# Designing a minibinder along a strand of a WxL domain

A tyrosine juts from a beta strand of our target, a bacterial WxL domain-containing protein, offering both an aromatic face and a hydroxyl group. Beside that strand lies a 63-residue minibinder. Nothing here comes from a binding experiment: every structure and every effect is predicted.

Target sequence: MKKLVVGTLALATLGMTIFNGSNAYAADKQEDTVVEYSVEGDYTLVIPEKVNLSSKNSTEMSVSTINRNLEPGKEVEIKLTTGLSADGEIELERTGSTSDKVTSSLKSNNNVVTVTDPVIGSFTGYALEETEVSKIEFGIPQGEKKAGSYQATLTFAAAYK

Starting binder: GIITLTKFSNPDDSIKIYDLEYNDKKYTVTIFYDEDEGRSVFIRGLEVPTDTIRAILKFLGLI

Backbone model:
Amino acid sequence: MKKLVVGTLALATLGMTIFNGSNAYAADKQEDTVVEYSVEGDYTLVIPEKVNLSSKNSTEMSVSTINRNLEPGKEVEIKLTTGLSADGEIELERTGSTSDKVTSSLKSNNNVVTVTDPVIGSFTGYALEETEVSKIEFGIPQGEKKAGSYQATLTFAAAYK
Amino acid sequence: GIITLTKFSNPDDSIKIYDLEYNDKKYTVTIFYDEDEGRSVFIRGLEVPTDTIRAILKFLGLI
């Protein structure tokens, strides 16, 4: 049955008999229902598949997020996990002659990226639109530049801090 | 343009990898699931403008 109604006001009068104190004869029993809703953290990291270095200028690579929705207090760090020597250099090997190499430097926000300081960016919060979260800079390749193609592979990882 | 799934693999329960073609370009999308932190999506491709990223995410049901 529902309190329906008719008469409206009779129902309002009944509400006025609410007890507020402890009483052995008329204790209120109340139970809570917890209503929950959750959204898991989410982000899309966009990393270029390939970067072509220049013999004349430094080269920038942009790393961006889209659809970023992190819980409060959560932070994601982006780290370069492989591809650097101990001196923070990238060794590009010549295809067909692996003893022939050139080197490039790696910077993030004007700081040299090293094995001991490999973080290239971080992000928090909410941003559905594409947002640059890191810009890394490759130095002009150095060394004996014999004809051919030179290649190195970098591995980036993103993880919650 | 039509997005085509060319390969799918899931090395374990927490990782899904999609190889896609769109407008004659190839893309790799890797999805990591963390039970405490949520979803991490990586898109790798030679040319990944915003509209392409959104089309890929929509095709995969991620947005």

The binder's fourth strand, from Glu37 to Gly45, forms backbone hydrogen bonds with target Gly41, Tyr43, Leu45, Ile47 and Glu49. The binder's helix rests on target Thr44, Val46 and Ile66. Every swap is in the binder, and each mutant is built on the best design so far and compared with it.

## 1. Val41Pro and Phe42Glu

If Val41Pro and Phe42Glu are introduced, predicted binding weakens sharply. Binder Val41 pairs with the backbone of target Tyr43 and Leu45, and binder Phe42 covers target Leu45 and Ala158. The mutant has no reliable placement. Proline lacks the amide hydrogen needed for pairing, and glutamate brings charge to a greasy patch, so either could be responsible.

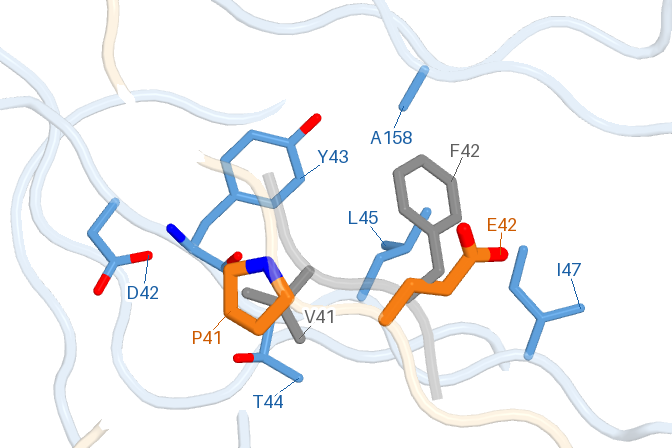
Val41Pro and Phe42Glu laid onto the earlier pose, with old side chains gray, new ones orange, and target residues including Tyr43, Leu45 and Ala158 blue. These views use one predicted model apiece and draw its polar contacts as dashes; the discussion ignores those that don't recur across predictions.

## 2. Glu37Gln and Val41Met

Once Glu37Gln and Val41Met are made, the binder is expected to grip far more loosely, and its position becomes uncertain. Glutamine cannot keep binder Glu37's salt bridge to target Lys74, while methionine may fit poorly where valine meets target Thr44. Their effects cannot be separated here.

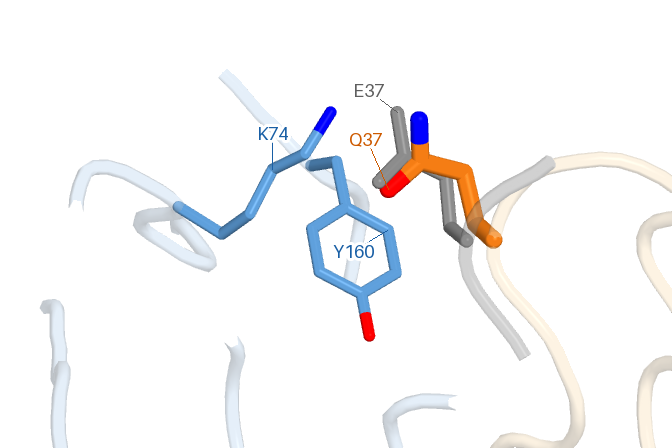
Glu37Gln beside target Lys74 and Tyr160.

## 3. Leu57Lys

Per the model, binding after Leu57Lys moves steeply downward. Leu57, on the binder's helix, leans on target Thr44, and with lysine no dependable complex emerges. Losing that nonpolar contact may be costly in this version of the binder.

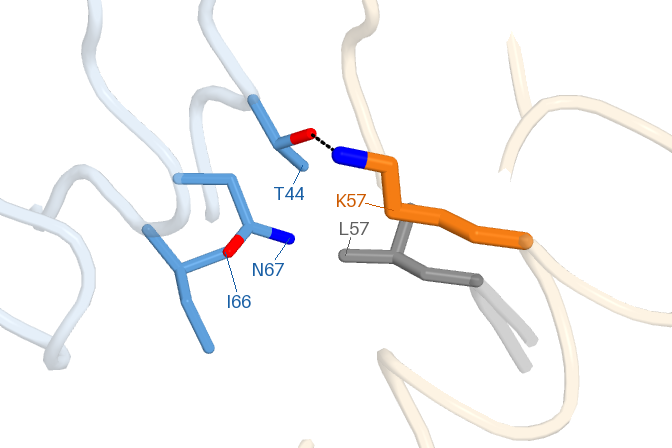
Leu57Lys near target Thr44, Ile66 and Asn67.

## 4. Ile3Lys and Ser40Ala

If we introduce Ile3Lys and Ser40Ala, we see tighter predicted binding. Position 3, on the binder's first strand, makes no lasting target contact before or after. Binder Ala40 gives up serine's hydrogen bond to target Tyr43 but still sits against it, and binder Glu37 loses its salt bridge to target Lys74. A methyl group may suit the aromatic ring, though neither swap can be credited alone. Both carry forward.

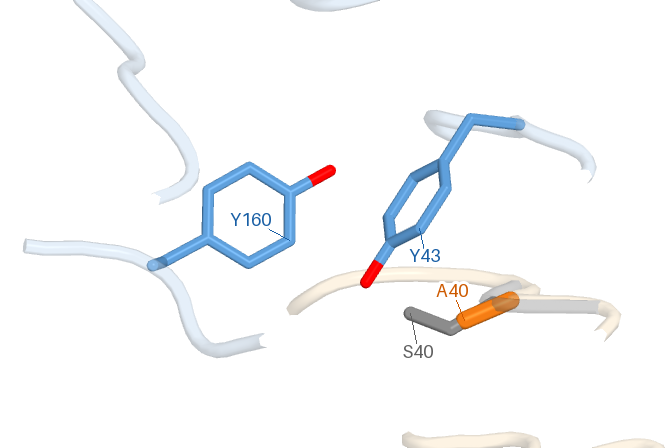
Ser40Ala with target Tyr43 and Tyr160.

## 5. Ala40Ile and Leu62Gln

If Ala40Ile and Leu62Gln go in, modelled binding weakens greatly, leaving no convincing docked arrangement. Isoleucine may be too bulky for alanine's spot against target Tyr43. Leu62, on the binder's helix, only grazes target Asp42 and Asn67, but its replacement could also contribute.

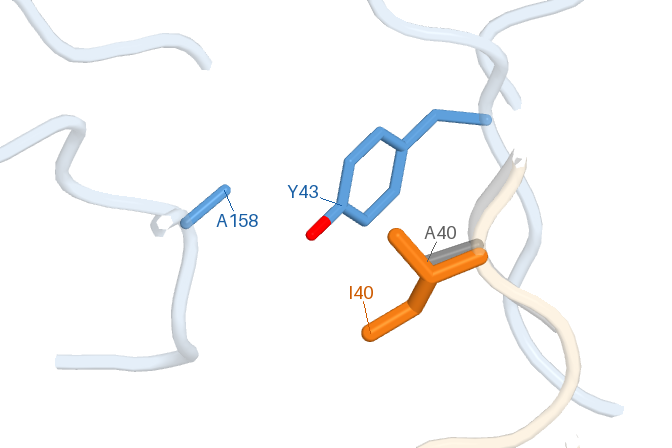
Ala40Ile next to target Tyr43 and Ala158.

## 6. Glu37Phe

Once Glu37Phe is made, the predicted grip is looser than that of the best design so far. Phenylalanine keeps glutamate's contacts with target Tyr160, touches target Lys74 and adds a backbone hydrogen bond with target Gly41. These added contacts do not explain the decline.

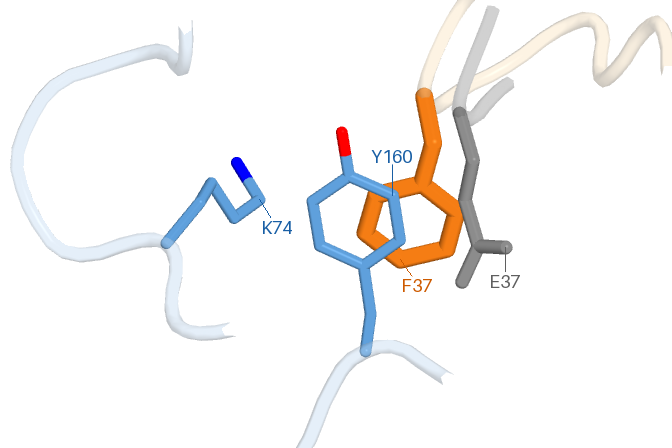
Glu37Phe with target Lys74 and Tyr160.

## 7. Phe42Tyr

After Phe42Tyr, computed binding moves downward. The ring still lies on target Leu45 and Ala158, and it gains a hydrogen bond to the backbone of Ala158. That bond may not repay the cost of pulling a hydroxyl out of water into a nonpolar patch.

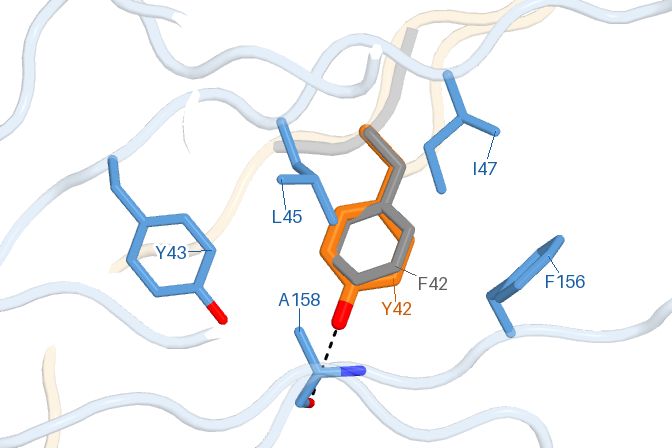
Phe42Tyr among target Leu45, Ile47, Phe156 and Ala158.

## 8. Arg39Tyr and Leu57Pro

With Arg39Tyr and Leu57Pro, we see much looser predicted binding and no trustworthy pose. Tyrosine cannot replace the salt bridge from binder Arg39 to target Asp42. Proline removes the leucine that rests on target Thr44 and could also distort the binder's helix.

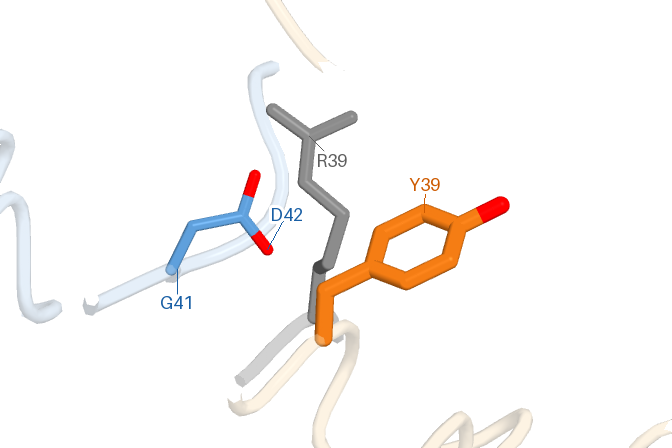
Arg39Tyr beside target Gly41 and Asp42.

## 9. Arg39Pro and Ala40Thr

If Arg39Pro and Ala40Thr are introduced, binding is predicted to weaken severely, and the binder cannot be placed with confidence. Binder Arg39 pairs with the backbone of target Gly41 and Tyr43, so proline probably disrupts pairing as well as removing the salt bridge. Threonine may also crowd target Tyr43.

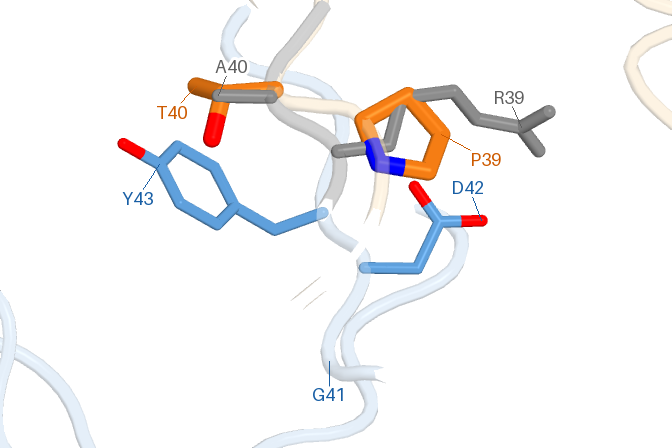
Arg39Pro and Ala40Thr laid onto the earlier pose, with target Gly41, Asp42 and Tyr43.

## 10. Thr50Arg

Once Thr50Arg is made in the helix, the binder is expected to hold on more loosely. Threonine's hydrogen bond to target Glu130 gives way to a salt bridge with target Glu129. Pinning down a long, flexible arginine may cost more than the charge pair returns.

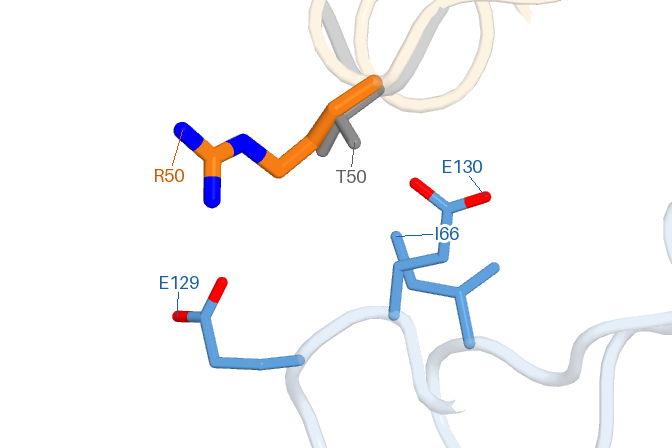
Thr50Arg near target Ile66, Glu129 and Glu130.

## 11. Gly38Ala and Phe42Tyr

Per the model, binding after Gly38Ala and Phe42Tyr falls a long way, with no reliable complex. Binder Gly38 only brushes target Glu40 and Gly41. Phe42Tyr alone is a milder setback on the same design, so alanine appears to add harm, perhaps because this spot needs glycine's small size or backbone freedom.

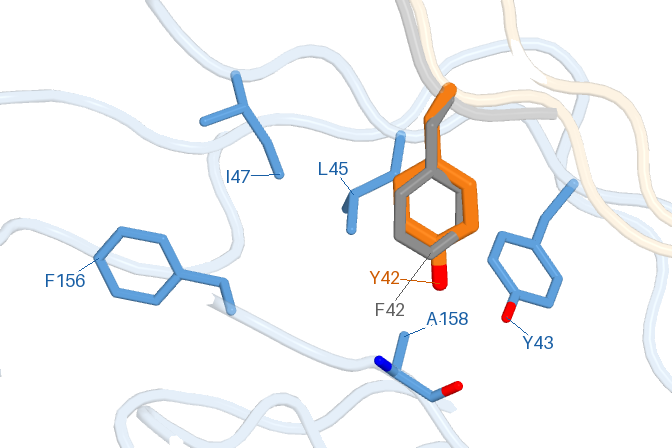
Phe42Tyr laid onto the earlier pose, with target Leu45, Ile47, Phe156 and Ala158.

## 12. Arg39Lys and Val48Pro

If we introduce Arg39Lys and Val48Pro, we see far looser modelled binding. Lysine preserves the backbone pairing and the salt bridge to target Asp42, and proline, in the binder's loop, still touches target Val46. Binder Tyr33 loses its hold on target Glu40, while contacts form with target Ile47 and Asn67. This mixed picture does not readily explain so large a drop.

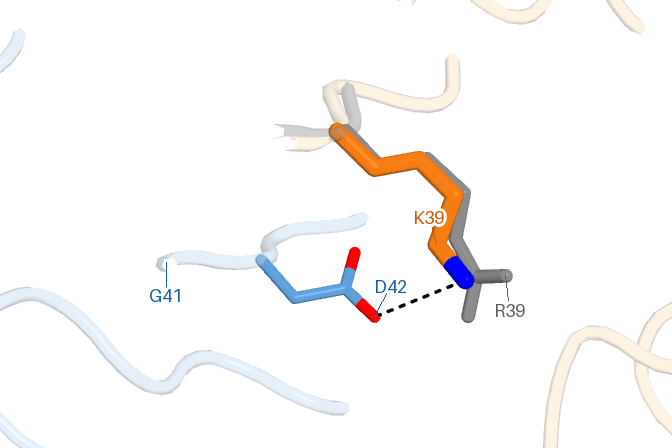
Arg39Lys beside target Gly41 and Asp42.

## 13. Ile43Leu

If Ile43Leu is introduced, predicted binding improves. Leucine keeps the strand's backbone hydrogen bonds with target Leu45 and Ile47 but drops isoleucine's contact with target Thr44. The contacts offer no clear reason for the gain, though leucine's shape may settle more easily here. The swap carries forward.

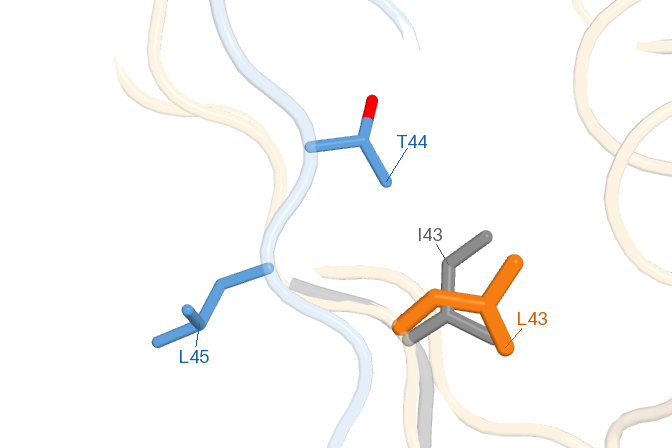
Ile43Leu with target Thr44 and Leu45.

## 14. Arg39His and Ile53Asn

Once Arg39His and Ile53Asn are made, the computed grip is far looser and the pose is in doubt. Histidine, mostly neutral, is probably a poor substitute for arginine opposite target Asp42. Asparagine puts a polar group where the binder's helix covers target Val46 and Ile66. Either change could hurt.

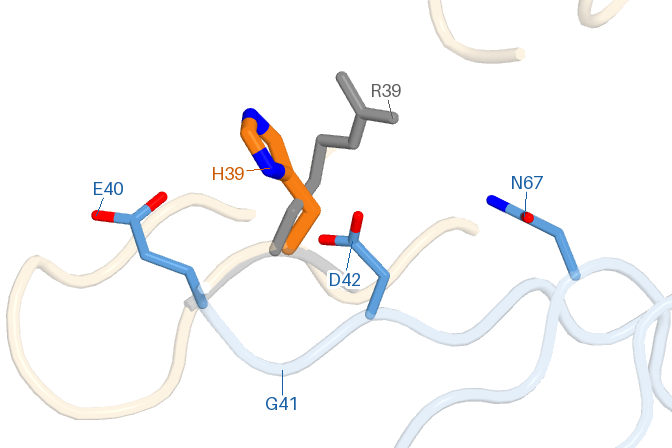
Arg39His near target Glu40, Gly41, Asp42 and Asn67.

## 15. Leu57Lys and Gly61Asp

After Leu57Lys and Gly61Asp, modelled binding moves upward, and both swaps carry forward. Where leucine touches target Thr44, lysine lies along target Ile66 and Asn67, hydrogen-bonds to the backbone of target Leu128 and forms a salt bridge with target Glu129. Position 61, further along the binder's helix, makes no lasting target contact either way.

Nearby, binder Phe42 trades target Ala158 for Ile47, and binder Leu43 meets target Val46. Binder Thr50 and Arg54 lose their links to target Glu130 and Glu129, respectively.

Leu57Lys alone fares very badly in mutant 3, so context evidently matters. The difference could come from Asp61, perhaps steadying the lysine from a helical turn away, or from the swaps adopted in between.

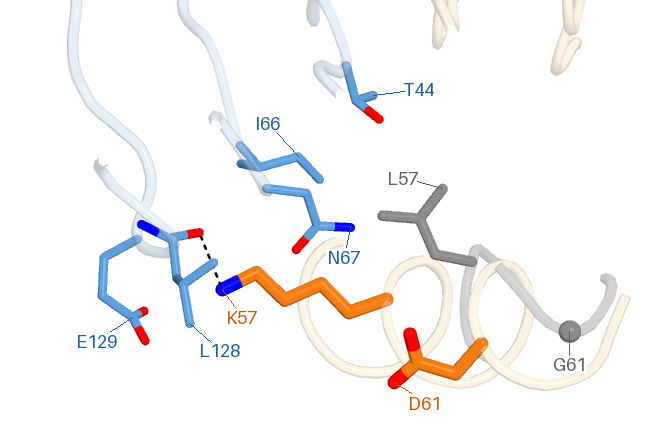
Leu57Lys and Gly61Asp with target Thr44, Ile66, Asn67, Leu128 and Glu129.

## 16. Gly38Glu and Lys57Glu

With Gly38Glu and Lys57Glu, we see much weaker predicted binding and no settled placement. Reversing the charge of binder Lys57 likely turns attraction to target Glu129 into repulsion. Replacing binder Gly38 also adds bulk and negative charge near target Glu40.

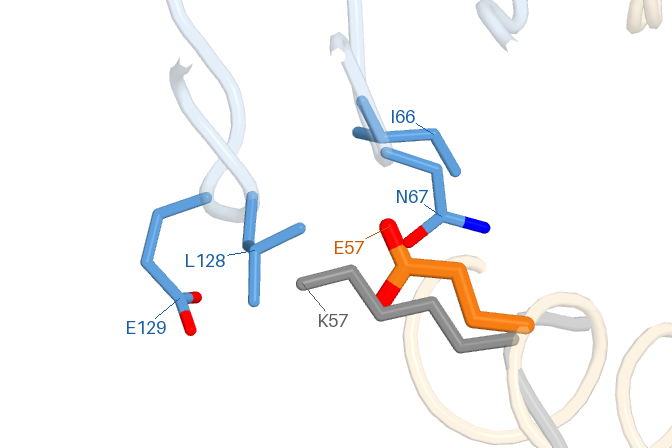
Lys57Glu laid onto the earlier pose, with target Ile66, Asn67, Leu128 and Glu129.

## 17. Leu43Ala and Leu46Val

If Leu43Ala and Leu46Val go in, computed binding weakens sharply. Alanine keeps the backbone pairing but no longer reaches target Val46. In the binder's loop, Leu46 rests on target Glu49 and Lys50, whereas valine only skims Glu49. The binder shifts, regaining some earlier contacts while its Lys57 leaves target Ile66, Asn67 and Leu128. One or both leucines may help seat it.

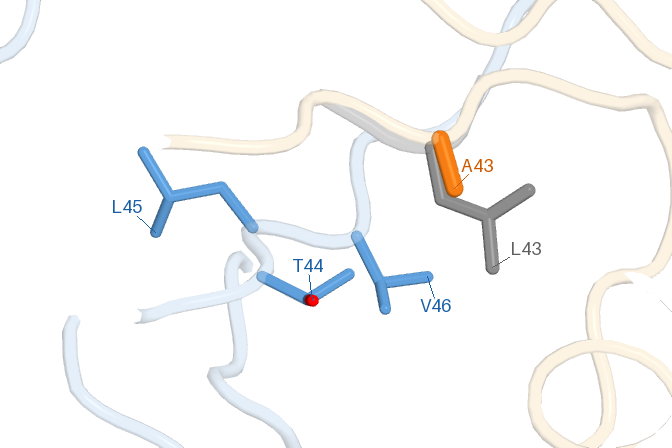
Leu43Ala beside target Thr44, Leu45 and Val46.

## 18. Gly38Asn

Once Gly38Asn is made, the binder is predicted to grip far more loosely. Unlike glycine, asparagine presses against target Gly41 and hydrogen-bonds to its backbone. However, binder Glu37 leaves target Tyr160 and ends up near the like-charged target Glu40. A side chain here seems to disturb this end of the strand, which would also fit the alanine and glutamate mutants.

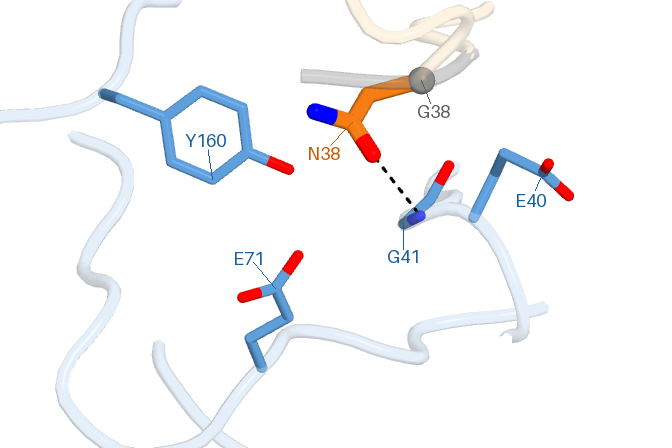
Gly38Asn with target Glu40, Gly41, Glu71 and Tyr160.

## What this target wants

The best design overall is mutant 15, carrying Ile3Lys, Ser40Ala, Ile43Leu, Leu57Lys and Gly61Asp. It is predicted to bind far better than the start, with a confidently modelled interface.

Final binder: GIKTLTKFSNPDDSIKIYDLEYNDKKYTVTIFYDEDEGRAVFLRGLEVPTDTIRAIKKFLDLI

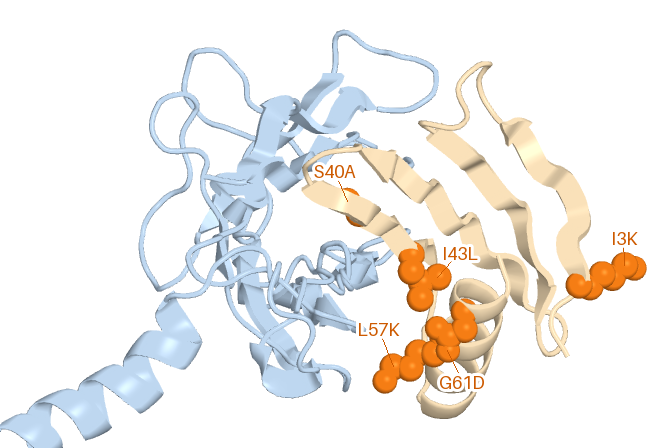
The final complex, with the target pale blue, the binder pale orange and side chains that differ from the start as orange spheres.

The predictions favor a binder strand whose positions 39, 41, 43 and 45 pair with the target backbone from Gly41 to Glu49. Along it, they favor glycine at 38, arginine at 39 opposite target Asp42, a small residue at 40 against target Tyr43, and valine at 41 on target Thr44. Phenylalanine is preferred to tyrosine at binder position 42, over target Leu45 and Ile47, and leucine to isoleucine at binder position 43.

Beyond the strand, the favored design keeps Leu46 against target Glu49 and Lys50, and nonpolar Val48 and Ile53 over the patch formed by target Val46 and Ile66. Binder Lys57 reaches target Glu129, but is favored only in the company of Asp61 and the earlier swaps. Several of these preferences rest on paired swaps, so they remain tentative.

The predictions argue against proline in the pairing strand, any of the side chains tried at binder position 38, polar groups on the nonpolar patches, and trimming binder Leu43 and Leu46 together. They also caution against chasing an extra hydrogen bond or salt bridge, since several mutants gain one and still lose predicted affinity.